# Mutating a minibinder against a Rieske domain protein

The target was a Rieske domain-containing protein from Methanobacteriales.

Target sequence: MEKVCSVSDVPEGTMRGFTVKLRYLLLVNLGGKFYAMDAVCPHMGGYLPIGKFENGIVTCPVHGSQYDVKTGKLVKDVPGFLKILTGGGSRDLNSYNVEVEDGSVFVKF

Starting binder sequence: MLKKILKFLYYLRIFILEEITSNYYYERVKRKIKKILDSGKFDPKGPKYTPEQKSLKNEYENLLGALPYYKEYRKRRHKQYLKEIKKFLQ

This is the structural model for those sequences.
């Protein structure tokens, strides 16, 4: 387990990016529960923490692929013309187990 | 030979698209950071934040993280694609 941050660093209803041991991690506080996944969009490397986060969905700021923050699953792929132009669509994010202890958030990679 | 040609075209296409996209977002991130700091609504060194300022702090921190990400990602991908392209031009 790697310590990522304090609980207070990611307020409820927000997401935040962290760099942990050369990994880019997206941490989301949804309803008081923390979820962790890759911060990097698999399609073309968009940085998800500066995208949109609404209703448990993160939207990549580059081409608009959407991911369920609880599972990391791709729920809306890039538009079809962009799949053709960029050589393919996106895929699911890797998600990670999160534990909170003594006001600190820990992730297992 | 055909597999090499198809791989070359794939990398060239991706290189052009990723270079354009990453440059655009890097510059956009710089502008957003400047807007937040110039607004006078948020002090990055401030010890205390209102709820509105806590939201701006969160946005600011994510934008700060995006700068080194796009700069480093662009450099690595650029070097990788140039190496692949040069192999097919020889």
């Amino acid at each position: 387990m790697e310590k990522v941050c304090s609980v207070s660093d990611v307020p409820e209803g927000t997401m935040r990016g962290f760099t942990v041991k050369l990994r880019y991690l997206l941490l989301v506080n949804l309803g008081g529960k923390f979820y962790a996944m890759d911060a990097v969009c698999p399609h073309m490397g968009g940085y998800l923490p500066i995208g949109k986060f609404e209703n448990g969905i993160v939207t990549c700021p580059v081409h608009g692929s959407q991911y369920d923050v609880k599972t990391g699953k791709l729920v809306k792929d890039v538009p079809g013309f962009l799949k053709i132009l960029t050589g393919g669509g996106s895929r699911d994010l890797n998600s990670y187990n999160v534990e909170v202890e003594d006001g600190s958030v820990f992730v297992k990679f | 030979m055909l597999k090499k040609i198809l791989k070359f075209l794939y990398y060239l296409r991706i290189f052009i698209l990723e270079e354009i996209t990453s440059n655009y977002y890097y510059e956009r991130v710089k502008r957003k950071i400047k807007k937040i700091l110039d607004s006078g609504k948020f002090d990055p060194k401030g010890p205390k934040y209102t709820p509105e300022q806590k939201s701006l702090k969160n946005e600011y921190e994510n934008l700060l993280g995006a700068l080194p990400y796009y700069k480093e990602y662009r450099k690595r991908r650029h070097k990788q694609y140039l190496k692949e392209i040069k192999k097919f031009l020889q």

Nothing was measured in the lab: every structure was predicted, and every effect was judged from the computed interface.

## Round 1: E18H/S55L

In the binder's first helix, E18 lay against target M44; S55, in the second, had no steady target contact. Predicted affinity with E18H/S55L improved greatly over the start, making this variant the incumbent.

H18 still met M44, L55 grazed target T14, and binder Y10, L17 and N58 gained packing against target G87, L85 and T14, respectively. Removing a charge beside methionine may have helped, but neither mutation was tested alone.

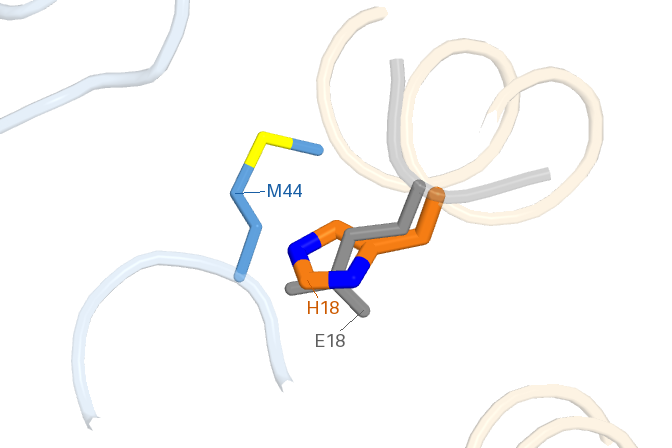
E18H beside target M44, with the old side chain gray, the new one orange and target residues blue. Throughout, dashed lines are the polar contacts of just the one model drawn; only those that persist from model to model count as bonds in the text.

## Round 2: Y69H

Second-helix Y69 rested on target Y24, V40, G45 and Y47 and hydrogen-bonded to the G45 backbone. The binder bearing Y69H was predicted to underperform the incumbent.

Histidine kept the bond but lost the G45 packing, and contacts around target M44 rearranged. The smaller ring probably covered this patch less well.

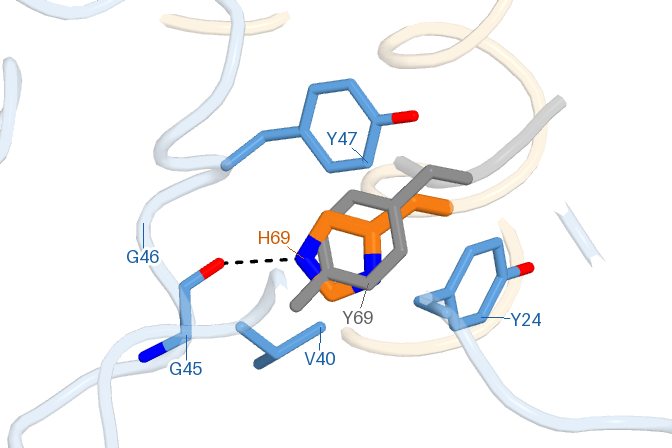
Y69H among target Y24, V40, G45, G46 and Y47.

## Round 3: Y10R/P47K

First-helix Y10 leaned on target G87, while P47, in a binder loop, had no lasting target contact. Given Y10R/P47K, the variant was expected to surpass the incumbent in binding, and it took over.

R10 hydrogen-bonded to the G87 backbone, and K47 stayed off the interface. The new bond may have contributed, though so may the loop change.

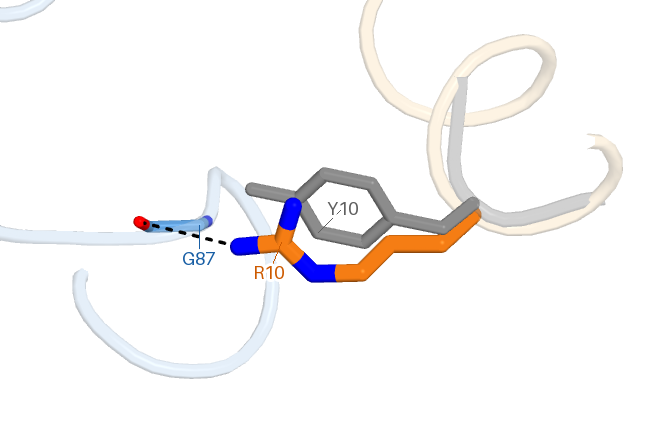
Y10R next to target G87.

## Round 4: F42Y/G65A

Binder loop residue F42 had no steady partner on the target, and second-helix G65 only brushed target Y47. The F42Y/G65A binder was a comparable predicted hit to the incumbent and was not kept.

Y42 remained uninvolved, while A65 settled against Y47. There was apparently room for a methyl group, but little to gain from it.

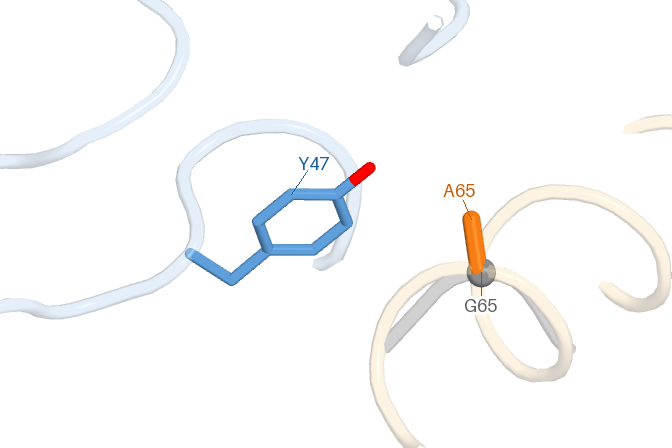
G65A beside target Y47.

## Round 5: H18M

H18M replaced the binder histidine lying against target M44. What followed for predicted binding was impairment.

Methionine also packed against M44, so the contacts did not explain the drop. A more hydrophobic side chain was evidently not enough here.

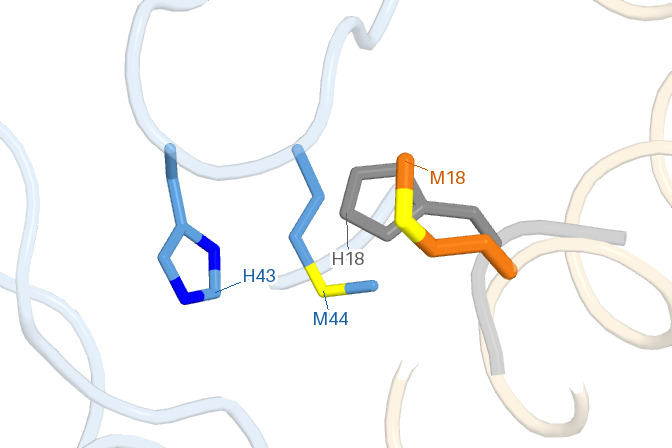
H18M with target H43 and M44.

## Round 6: N58G/A66L

In the second helix, N58 touched target T14 and hydrogen-bonded to the M15 backbone, while A66 sat against target Y47 and I50. Predicted affinity with N58G/A66L was severely compromised.

G58 merely skimmed target R16, and L66 kept only Y47. Binder Y70 lost its hold on Y47, and binder E61 its packing against R16. Both a missing hydrogen bond and crowding by leucine were plausible causes.

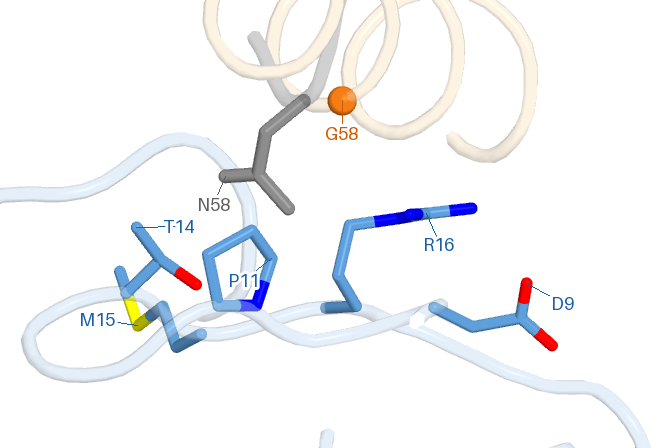
N58G near target T14, M15 and R16.

## Round 7: I14V/A66L

First-helix I14 contacted target T86, and binder A66 faced target Y47 and I50. In the prediction, the binder bearing I14V/A66L underperformed the incumbent.

Both new residues kept those partners, but binder Y70 again let go of Y47, and N58 left target T14. The repeated loss at Y70 suggested that leucine displaced its neighbor one turn along, though valine may also have cost something.

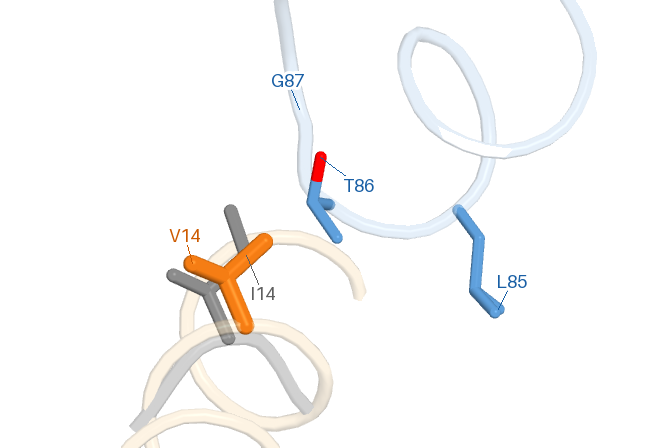
I14V alongside target L85, T86 and G87.

## Round 8: R10P/Y73A

Binder R10 bonded to the backbone of target G87; second-helix Y73 bonded to that of target M44 and covered G45. With R10P/Y73A, binding was expected to fall short of the incumbent's.

Neither replacement held a steady target contact, and binder L17 came off target L85. Lost hydrogen bonds, or proline straining the first helix, could account for this.

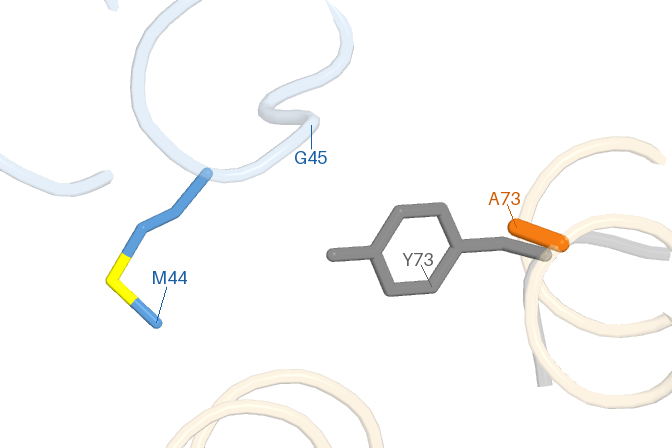
Y73A by target M44 and G45.

## Round 9: A66W/Y70L

Binder A66 nestled against target Y47 and I50, while Y70 both packed against Y47 and hydrogen-bonded to its backbone. A66W/Y70L gave a far weaker predicted hit than the incumbent.

Tryptophan retained alanine's partners, but L70 had no stable contact, and binder N58 slipped off target T14. Extra bulk at 66 apparently could not make up for the tyrosine, and may have added to the damage.

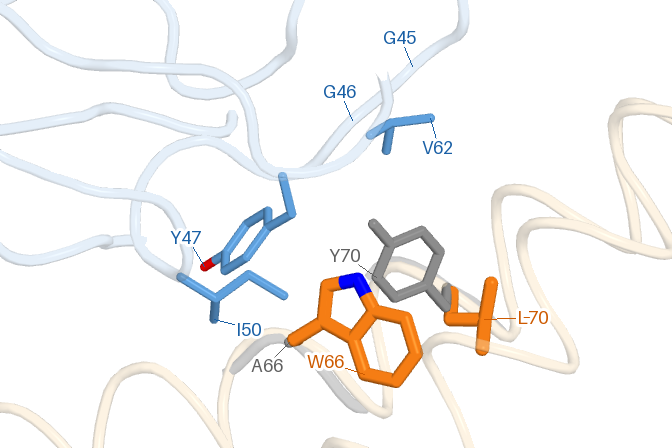
A66W/Y70L with target G45, G46, Y47, I50 and V62.

## Round 10: L17T/A66M

L17T/A66M changed the first-helix leucine lying on target L85 and T86, and the alanine facing target Y47 and I50. A large loss of predicted binding followed.

The binder shifted on the target: T17 kept only L85, M66 traded I50 for target Y24, and binder Y25 moved its backbone bond from target P61 to Y47. Methionine may have wedged the surfaces apart while threonine loosened the first helix's grip.

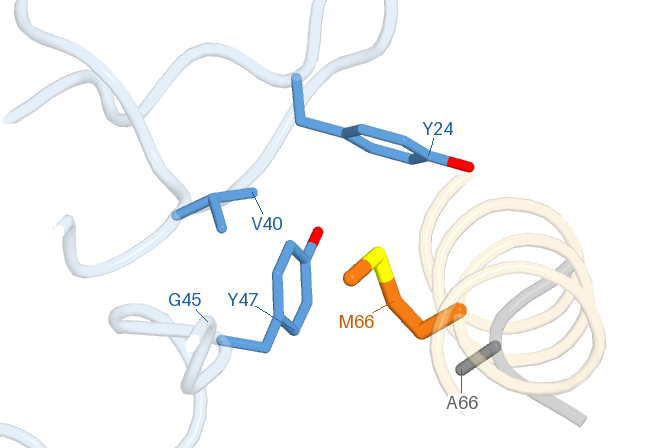
A66M near target Y24, V40, G45 and Y47, with the old binder laid onto the new pose.

## Round 11: N62I

Second-helix N62 hydrogen-bonded to the target backbone at M15, G17 and P49 and packed against R16 and P49. Computed affinity with N62I was sharply reduced.

Isoleucine touched target R16, P49 and I50 but made none of those bonds, and binder N58 also lost its bond to M15. An amide can both donate and accept hydrogen bonds, so replacing it with hydrocarbon probably left backbone groups unsatisfied.

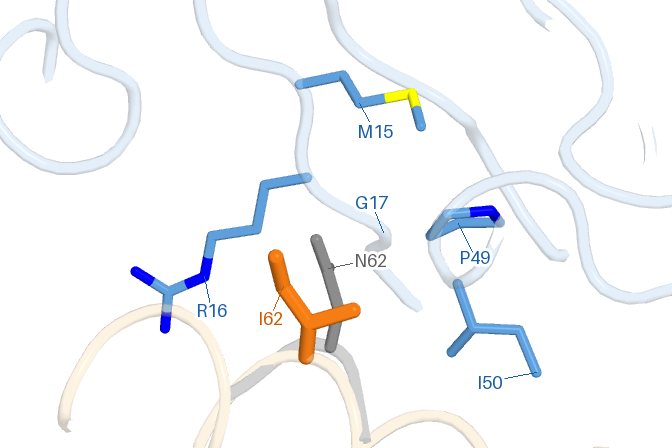
N62I among target M15, R16, G17, P49 and I50.

## Round 12: R10I/Y73R

Binder R10 and Y73 bonded to the target backbone at G87 and M44, respectively, with the tyrosine ring over G45. The binder bearing R10I/Y73R was predicted to trail the incumbent by a wide margin.

R73 kept the bond but not the packing. I10 disengaged, and binder R13, I14 and L17 lost contacts with target L85 and T86. A loosened first helix and the missing ring may both have mattered.

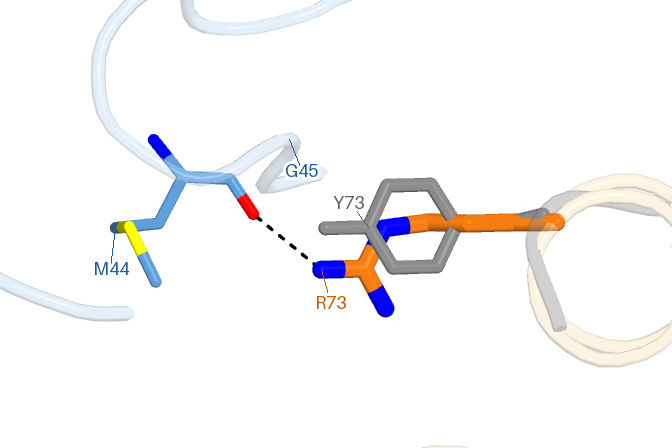
Y73R beside target M44 and G45.

## Round 13: N62D

N62D put a similarly shaped acid in place of the binder amide bonded to target M15, G17 and P49. The variant was expected to bind less well than the incumbent.

Aspartate gained a salt bridge to target R16 but kept only the G17 backbone bond. Charge pairing apparently could not repay the loss of asparagine's hydrogen-bond donor.

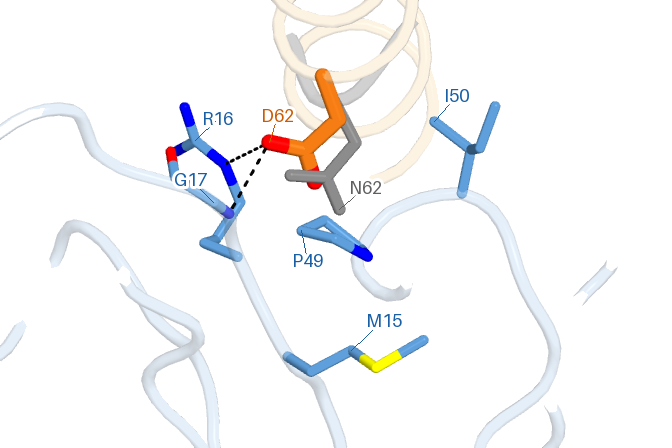
N62D with target M15, R16, G17, P49 and I50.

## Round 14: Y70L/E72W

Binder Y70 held target Y47 by packing and a backbone bond, while nearby E72 just reached target Y24. The Y70L/E72W binder was modelled as a much weaker hit than the incumbent.

It could not be placed reliably, so there were no new contacts to read. Y70L was a natural suspect, having appeared in two large losses, but never by itself.

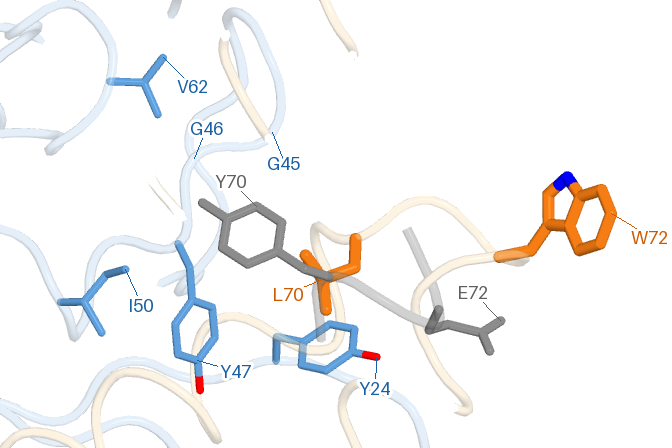
Y70L/E72W laid onto the earlier design's pose, near target Y24, Y47 and I50.

## Round 15: S22D/V29S

S22D/V29S altered two first-helix residues: S22 had no steady target contact, and V29 grazed target I50. There was no net effect on predicted binding, and the incumbent stayed.

D22 brushed target M44, S29 still grazed I50, and binder Y73 lost its bond to M44. Either both mutations were harmless or their effects cancelled.

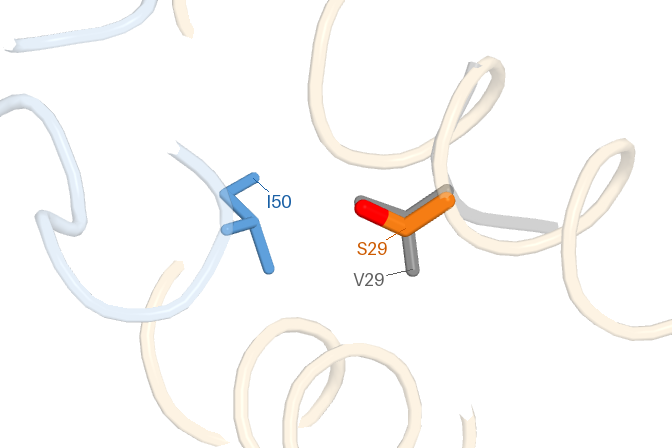
V29S near target I50.

## Round 16: R28Y/L63P

First-helix R28 made no consistent target contact, whereas second-helix L63 rested on target I50. Predicted affinity with R28Y/L63P was badly compromised.

No trustworthy binding geometry emerged. Proline lacks the backbone NH that a helix needs and may have distorted the second helix, although R28Y could not be cleared.

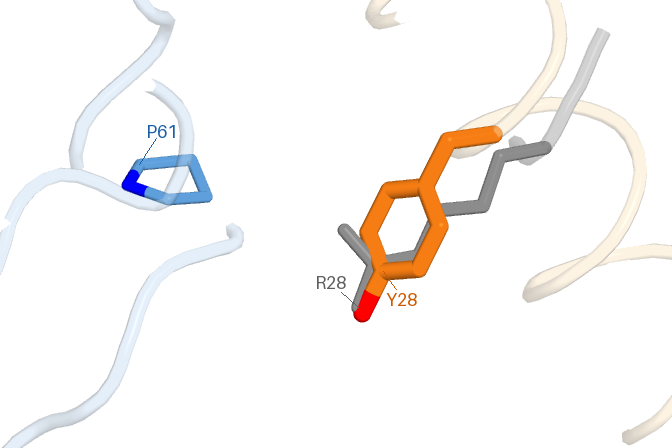
R28Y with target P61.

## Round 17: V29S

Binder V29, in only glancing contact with target I50, was now mutated alone. The binder bearing V29S was predicted to outperform the incumbent and replaced it.

Serine touched I50 just as lightly, leaving the gain unexplained by contacts. The result suggested that S22D had masked a benefit in round 15.

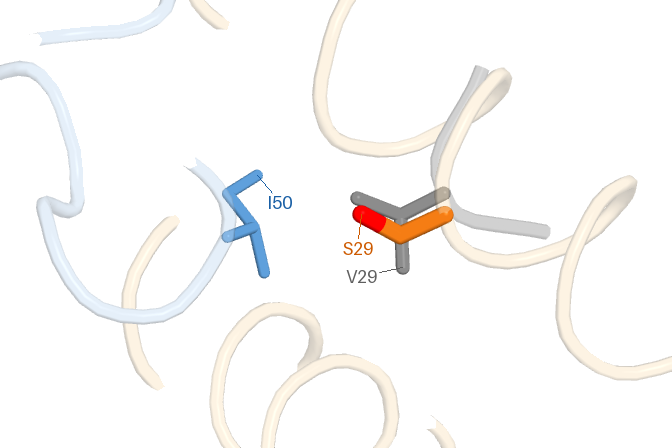
V29S beside target I50.

## Round 18: R10S/I14L

In the new incumbent, R10 only skimmed target G87, and I14 lay against target T86. Given R10S/I14L, the variant was expected to equal the incumbent in binding, and was not adopted.

S10 had no steady contact, L14 kept T86, and binder Y69 lost its packing against target G45. Arginine thus seemed dispensable here, hinting that rounds 8 and 12 reflected the loss of Y73 or the particular replacements at position 10.

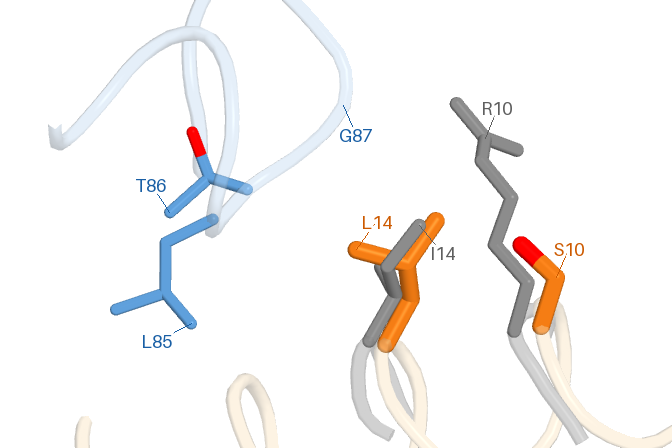
R10S/I14L along target L85, T86 and G87.

## The resulting design and what the target wants

The best design came from round 17, carried Y10R/E18H/V29S/P47K/S55L, and was predicted to bind far better than the start, with a confidently modelled interface.

Final binder sequence: MLKKILKFLRYLRIFILHEITSNYYYERSKRKIKKILDSGKFDPKGKKYTPEQKLLKNEYENLLGALPYYKEYRKRRHKQYLKEIKKFLQ

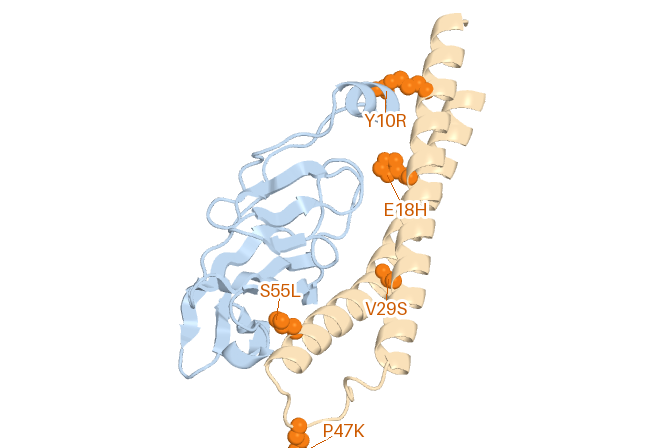
The whole final complex, with the target pale blue, the binder pale orange and side chains that differ from the start as orange spheres.

The predictions favored side chains that hydrogen-bond to the target's exposed backbone. The clearest was binder N62, whose amide linked target M15, G17 and P49, and which neither a hydrophobe nor an acid could match. Nearby, binder N58 bonded to M15, and E61, never varied, formed a salt bridge with target R16. Binder tyrosines at 69, 70 and 73 supplied both rings and hydrogen bonds to the target's M44 to Y47 loop, though only 69 was tested alone. Alanine seemed to suit binder position 66, since every variant with something larger fared worse, always alongside another mutation.

On the binder's first helix, the predictions favored histidine at 18, serine at 29 and, less certainly, leucine-sized aliphatic residues at 14 and 17 against target T86 and L85. Binder R13, T21 and Y25 also made contacts but went untested. The predictions argued against adding bulk at 66, trading away the second-helix amides or tyrosines, and putting proline into either binding helix.